# Reshaping a nanobody against an RNase H superfamily protein

The target is an RNase H superfamily protein from *Murimonas intestini*.

Target sequence: MITNGTGGVFVKKVKIYLESNVKSTRPIDGWCGYVIEAQVVRGGEVIDKTKEGFCFLKGRTANQMILEALWMALERFQKPSDITVFTDNIHISNSLHEGWPQRWQANGWRNTAGKQVKNSYLWQKVNEKMQPHLVHVEYTKCHPYKLWMQKEIQDRKKALSNENGCA

Starting nanobody, numbered sequentially along the chain: EVQLVESGGGLVQPGGSLRLSCAASGFTFSNYAMSWVRQAPGKGLEWVSYIYSSDSDGNYADSVKGRFTISRDNSKNTLYLQMNSLRAEDTASYYCARLNNYSRSGFVWGQGTLVTVSS

Co-folded model of the target and the binder:
Amino acid sequence: MITNGTGGVFVKKVKIYLESNVKSTRPIDGWCGYVIEAQVVRGGEVIDKTKEGFCFLKGRTANQMILEALWMALERFQKPSDITVFTDNIHISNSLHEGWPQRWQANGWRNTAGKQVKNSYLWQKVNEKMQPHLVHVEYTKCHPYKLWMQKEIQDRKKALSNENGCA
Amino acid sequence: EVQLVESGGGLVQPGGSLRLSCAASGFTFSNYAMSWVRQAPGKGLEWVSYIYSSDSDGNYADSVKGRFTISRDNSKNTLYLQMNSLRAEDTASYYCARLNNYSRSGFVWGQGTLVTVSS
Repeated sequence: MITNGTGGVFVKKVKIYLESNVKSTRPIDGWCGYVIEAQVVRGGEVIDKTKEGFCFLKGRTANQMILEALWMALERFQKPSDITVFTDNIHISNSLHEGWPQRWQANGWRNTAGKQVKNSYLWQKVNEKMQPHLVHVEYTKCHPYKLWMQKEIQDRKKALSNENGCA
Repeated sequence: EVQLVESGGGLVQPGGSLRLSCAASGFTFSNYAMSWVRQAPGKGLEWVSYIYSSDSDGNYADSVKGRFTISRDNSKNTLYLQMNSLRAEDTASYYCARLNNYSRSGFVWGQGTLVTVSS
């Protein structure tokens, strides 16, 4: 019997860290970002390698910003991977942990009350990109990239304001 | 019971073509991404291709890109791999896999079909 893909020799372990400066349940303009971290072998040594991205988005809630960041991170993947997603967004963390996006897909994107799932369009985009991967989530307020990502977002916000000439 | 049954393997000369099929049962096929994985004799598993549940375009390993085409027919619960311009290094057992992004038990695998590319 062959091994499953999670314990096999071909599925690479990868971490995704998500951040946003939008903490509101109301839509506002702001930034989100991600860091993708994987280990590579170079010259016989294991080293960490990262890819990152940050995006300004208009009219998004805190949950929508994190979903957008996750979708953009998943767009960078070319191979099935074993992914752990790190976020301090409790709604996204709980939804991923409980497997709700797959249940919603099987259910026509309706909740237990029969109503359209909130943010179903974004969840559909994210869920589709997750399909080739094993996806785990860890709720956390602390990780190695948090302060750096927060500073990157702050610096980009400042540059955008100066570009409009209101220094 | 989830089952994946591969067929279409065999002996073929270099430069030849084969079409592999994977018959799926025991689950809602159209809800899952599907993949082909291969194992050459004495070697580890190598990912070959995958296809999304809702997307007819495939994703390919560099070693097969341009020569292999993954496709699916959701009305027949069948996954396909068209293999063209076959090379000796394509010799392997080919496995159909159901990708499941939320299962701790991981992906579901078939029993495989042997492809031998030799003169």

All structures and binding changes here are computed predictions, not laboratory observations.

## The CDR loops and the surface around target Pro132

The first candidate combines A33P and G106D. Ala33, in CDR1, rests against the target's Gln131, while Gly106, in CDR3, only grazes the target's Thr6 and Leu134. Predicted binding is far weaker, and no reliable pose emerges. Proline's rigid ring or aspartate's charge could be responsible, so the starting design remains the running best.

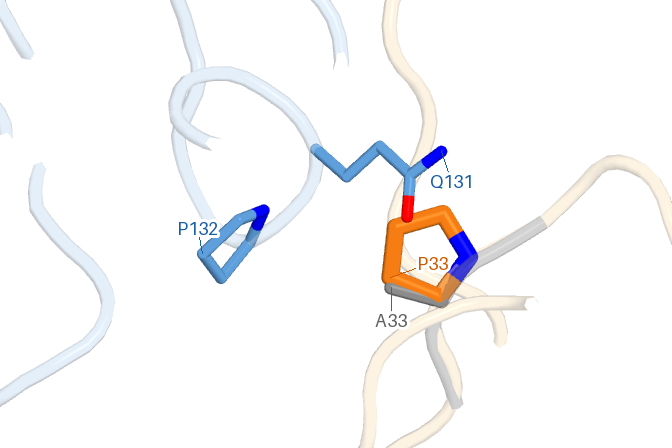
A33P on the earlier pose near target Gln131 and Pro132, with the old side chain gray, the new one orange and target residues blue. These views use one predicted model apiece and draw its polar contacts as dashes; the description keeps to bonds found in a majority of the models.

Y50D changes a CDR2 tyrosine that lies against the target's Pro80 and Pro132. It is expected to reduce affinity sharply, leaving the binder's placement uncertain. Aromatic rings stack well on prolines, and a short, charged aspartate probably cannot substitute.

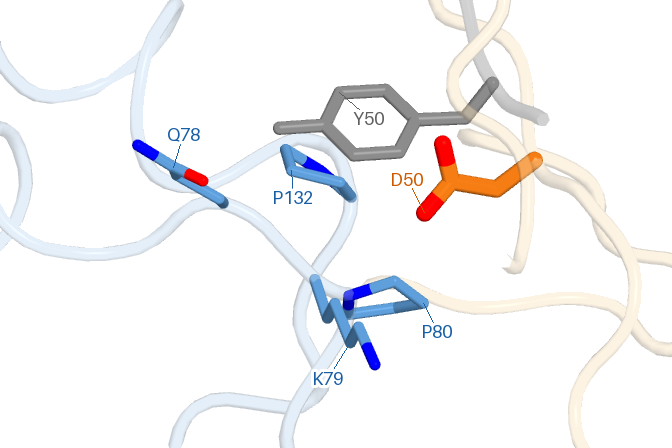
Y50D with target Gln78, Lys79, Pro80 and Pro132.

Next come Y52G and N101R. Tyr52, in CDR2, covers the target's Glu128, Lys129 and Pro132. Asn101, in CDR3, meets the target's Met130 and Gln131 and forms a backbone hydrogen bond with its Val135. Predicted binding is much weaker, with no trustworthy pose. Removing a ring and introducing a long, charged side chain are both plausible causes.

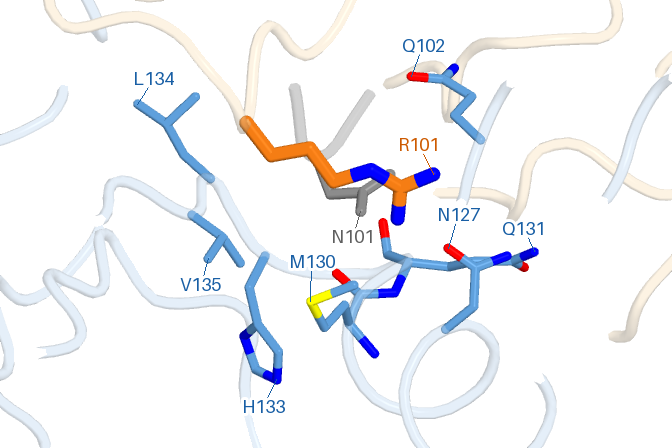
N101R with target Met130, Gln131 and Val135.

Another candidate pairs S53T with F107S. Ser53, in CDR2, hydrogen-bonds to the target's Gln131, and Phe107, in CDR3, leans on the target's Leu134. Together they are expected to reduce affinity greatly, and the complex is poorly defined. Threonine's extra methyl may crowd the hydrogen bonds, or serine may offer too little nonpolar surface at 107.

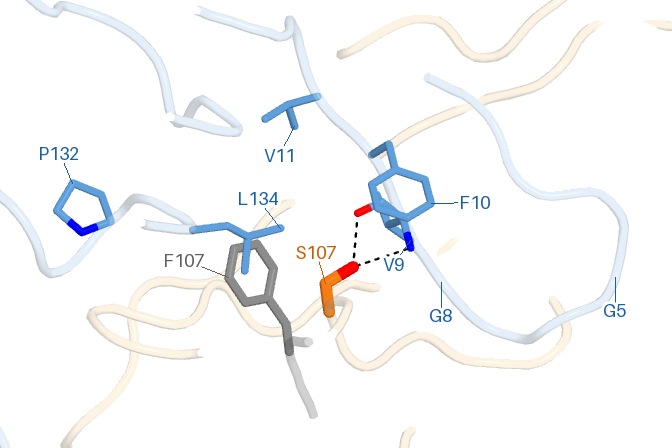
F107S with target Phe10 and Leu134.

## CDR3 and the strand carrying target Val135

N101V on its own replaces the asparagine beside the target's Met130, Gln131 and Val135. Predicted binding is stronger, making this the running best. Val101 retains the backbone bond and existing contacts and now also packs against Val135, although the binder's Trp47 loses touch with target Phe10. Valine is nonpolar and favors an extended backbone, which likely suits a position paired with a target strand.

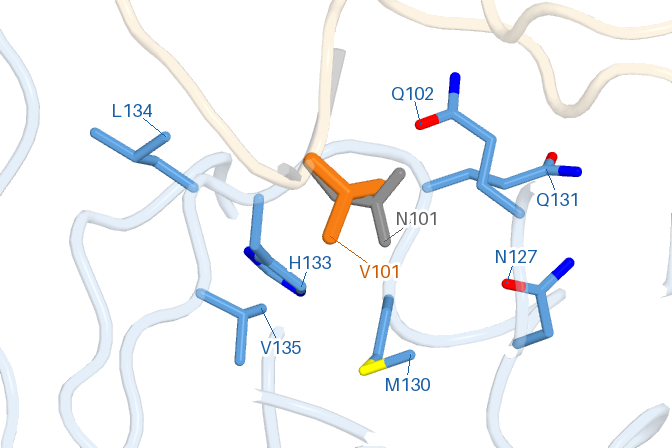
N101V with target Met130, Gln131 and Val135.

R104K alters a CDR3 arginine that forms a salt bridge with the target's Asp82 and lies against its Leu134. Predicted affinity is essentially unchanged, and the running best keeps arginine. Lysine gives up both interactions and merely brushes target His97. The contacts don't explain why this costs so little.

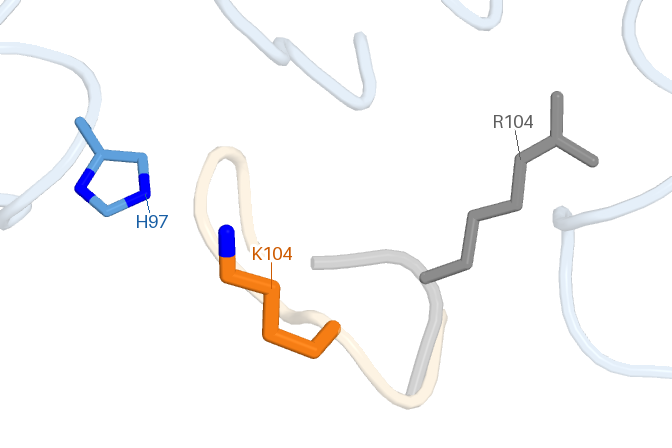
R104K near target His97, with the old binder laid onto the new pose.

## CDR1 and CDR2, from target Pro80 to the helices

A33G removes the binder's methyl group that rests on target Gln131. The change is expected to reduce affinity and is dropped. Gly33 hardly reaches Gln131, and the binder's Tyr52 loses its contact there too. Other contacts appear, including one between the binder's Leu99 and Gln131, but apparently do not compensate. Alanine probably fills a small space while steadying the backbone.

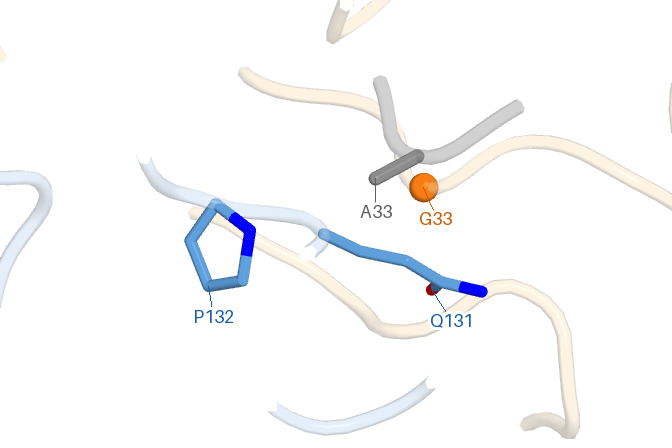
A33G with target Gln131 and Pro132.

Y50G strips away the side chain spanning the target's Pro80 and Pro132. Predicted binding is far weaker, and the nanobody finds no dependable position. Glycine presumably leaves both prolines uncovered.

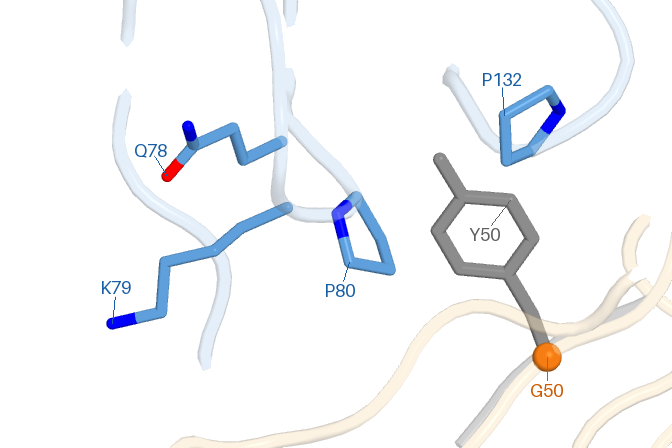
Y50G on the earlier pose, with target Pro80 and Pro132.

With Y50L, leucine takes the tyrosine's place against those same prolines. This too is expected to reduce affinity heavily, with no clear pose. Nonpolar character alone seems insufficient, as leucine lacks tyrosine's flat face, reach and hydroxyl.

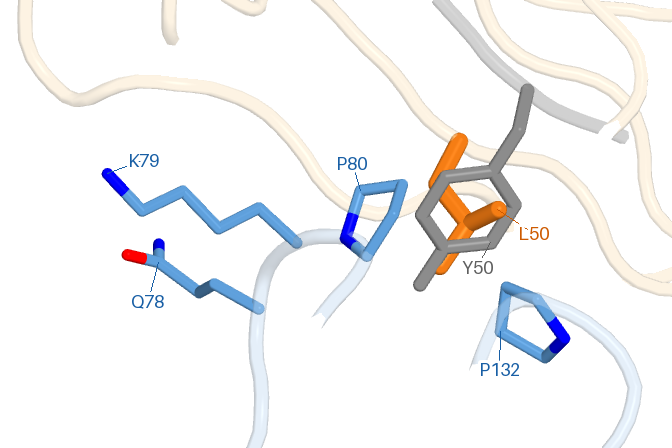
Y50L with target Pro80 and Pro132.

Y50I and Y52H change both CDR2 tyrosines, which share target Pro132. Tyr50 also meets the target's Pro80, and Tyr52 its Glu128, Lys129 and Gln131. Predicted binding is much weaker and the arrangement unresolved. Losing the ring at 50 could suffice, so histidine's own effect is unknown.

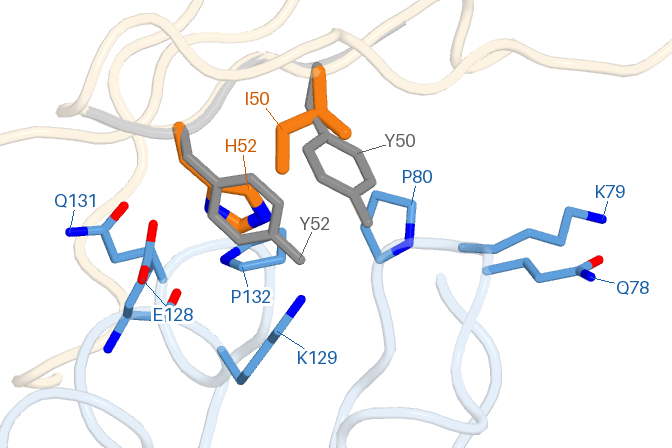
Y52H and Y50I on the earlier pose, with target Pro80, Glu128, Gln131 and Pro132.

The next candidate carries N31L and D55N. Asn31, in CDR1, only skims the target's Gln105, Ala106 and Gln131, while Asp55, in CDR2, has no lasting target contact. The pair is expected to enhance affinity and joins N101V in the running best. Leu31 settles against Gln105 and Ala106, Asn55 still has no steady partner, and the binder's Asn100 gains a hydrogen bond to target Gln102. Leucine's nonpolar packing on the helix is a plausible reason, but removing the charge at 55 may also contribute.

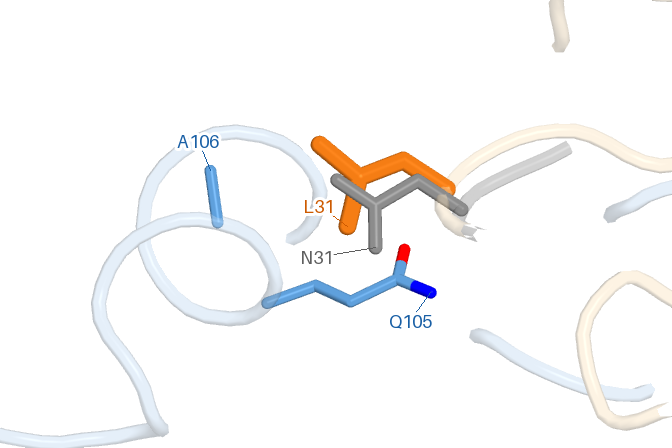
N31L with target Gln105 and Ala106.

Y50L returns alongside Y52F. Here Tyr50 covers the target's Pro80 and Pro132, and Tyr52 its Glu128, Gln131 and Pro132. Predicted binding is again far weaker, without a credible pose. Because Y50L alone was already so damaging, this says little about whether Tyr52 needs its hydroxyl.

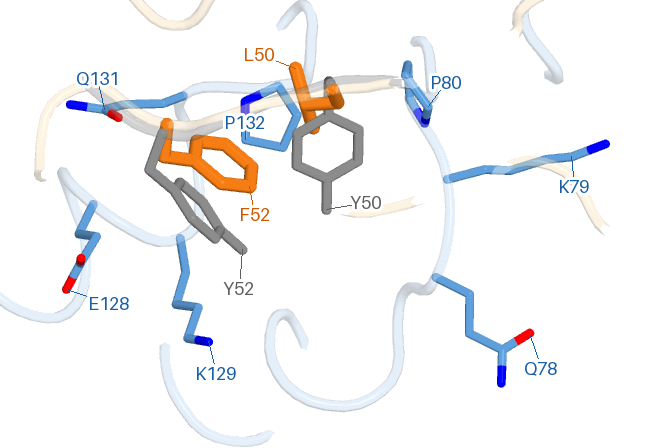
Y52F and Y50L on the earlier pose, with target Pro80, Glu128, Gln131 and Pro132.

## The target's N-terminal segment and the CDR2 contacts

F107I replaces a CDR3 ring that now touches the target's Val11 and Leu134. Predicted binding is stronger, and the change enters the running best. Ile107 packs against target Phe10 instead. In the framework, Leu45 and Trp47 gain backbone hydrogen bonds to target Gly8, and Trp47 picks up target Val11, while the bond from Asn100 to target Gln102 disappears. The more compact isoleucine may let the target's N-terminal segment settle along the framework.

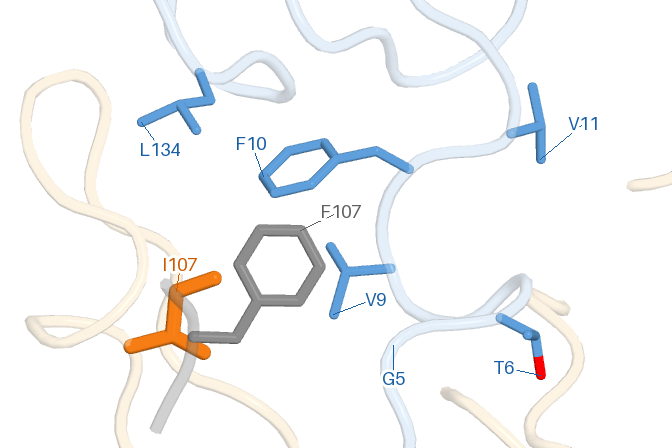
F107I with target Phe10, Val11 and Leu134.

Y50V changes a tyrosine that now hydrogen-bonds to the backbone of target Gln78 and lies against the target's Lys79, Pro80 and Pro132. It is expected to reduce affinity severely, and no convincing complex forms. Like the other replacements, valine is probably too short to span these partners.

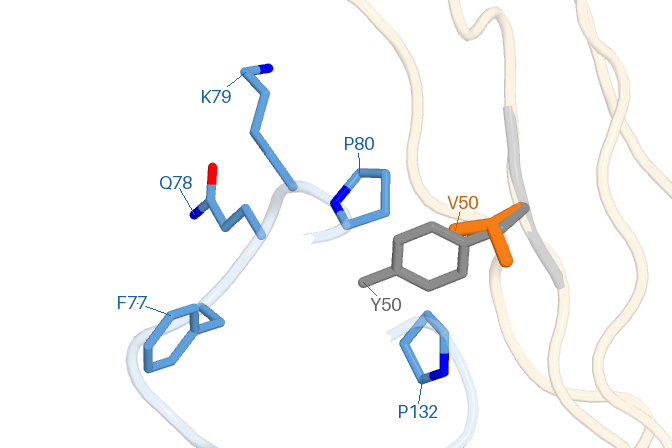
Y50V on the earlier pose, with target Gln78, Lys79, Pro80 and Pro132.

S53G and I107L alter the binder's serine that hydrogen-bonds to target Gln131 and its isoleucine resting on target Phe10. Predicted binding is much weaker, and the pose shifts. Gly53 only grazes target Glu128, and Leu107 scarcely reaches target Asn4. The binder's Leu31 and Ala33 gain backbone hydrogen bonds to Gln131, but Leu31 leaves target Ala106 and Leu45 loses its bond to target Gly8. The missing hydroxyl, leucine's different branching, or both could be responsible.

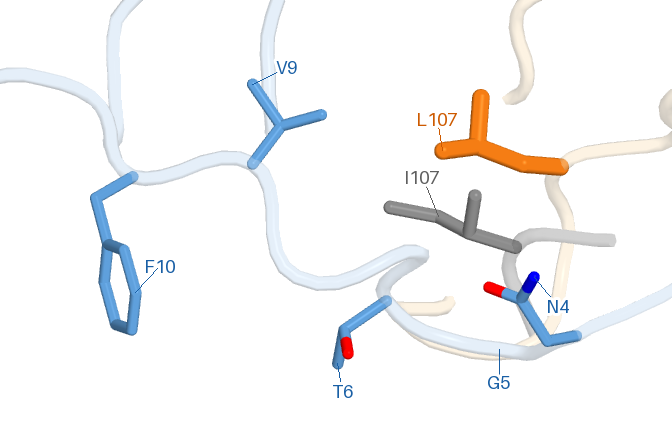
I107L with target Asn4 and Phe10.

## The whole interface

The best design overall carries N31L, D55N, N101V and F107I. Its predicted binding is far stronger than the starting nanobody's, and its interface is modelled with confidence.

Final sequence: EVQLVESGGGLVQPGGSLRLSCAASGFTFSLYAMSWVRQAPGKGLEWVSYIYSSNSDGNYADSVKGRFTISRDNSKNTLYLQMNSLRAEDTASYYCARLNVYSRSGIVWGQGTLVTVSS

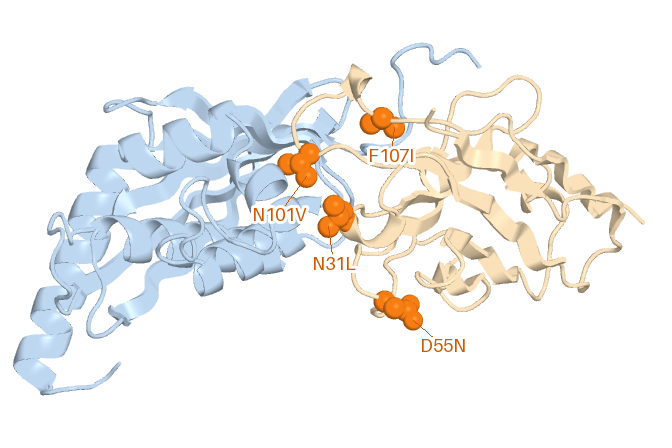
The final complex, with the target pale blue, the binder pale orange and the changed side chains as orange spheres.

The predictions favor a binder that keeps Tyr50 across the target's Pro80 and Pro132, with Ala33 against target Gln131. Tyr52 and Ser53 also engage Gln131 and look worth keeping, though neither was changed alone.

Nonpolar side chains are favored around this core: valine at 101 beside target Val135, isoleucine at 107 against target Phe10, and probably leucine at 31 on target Gln105 and Ala106. Framework residues Leu45 and Trp47 hold target Gly8 through backbone bonds, while position 104 accepts arginine or lysine.

The clearest things to avoid are smaller, nonaromatic residues at 50 and glycine at 33. Proline at 33, arginine at 101, aspartate at 106, and serine or leucine at 107 are suspect, but each appeared only alongside another change.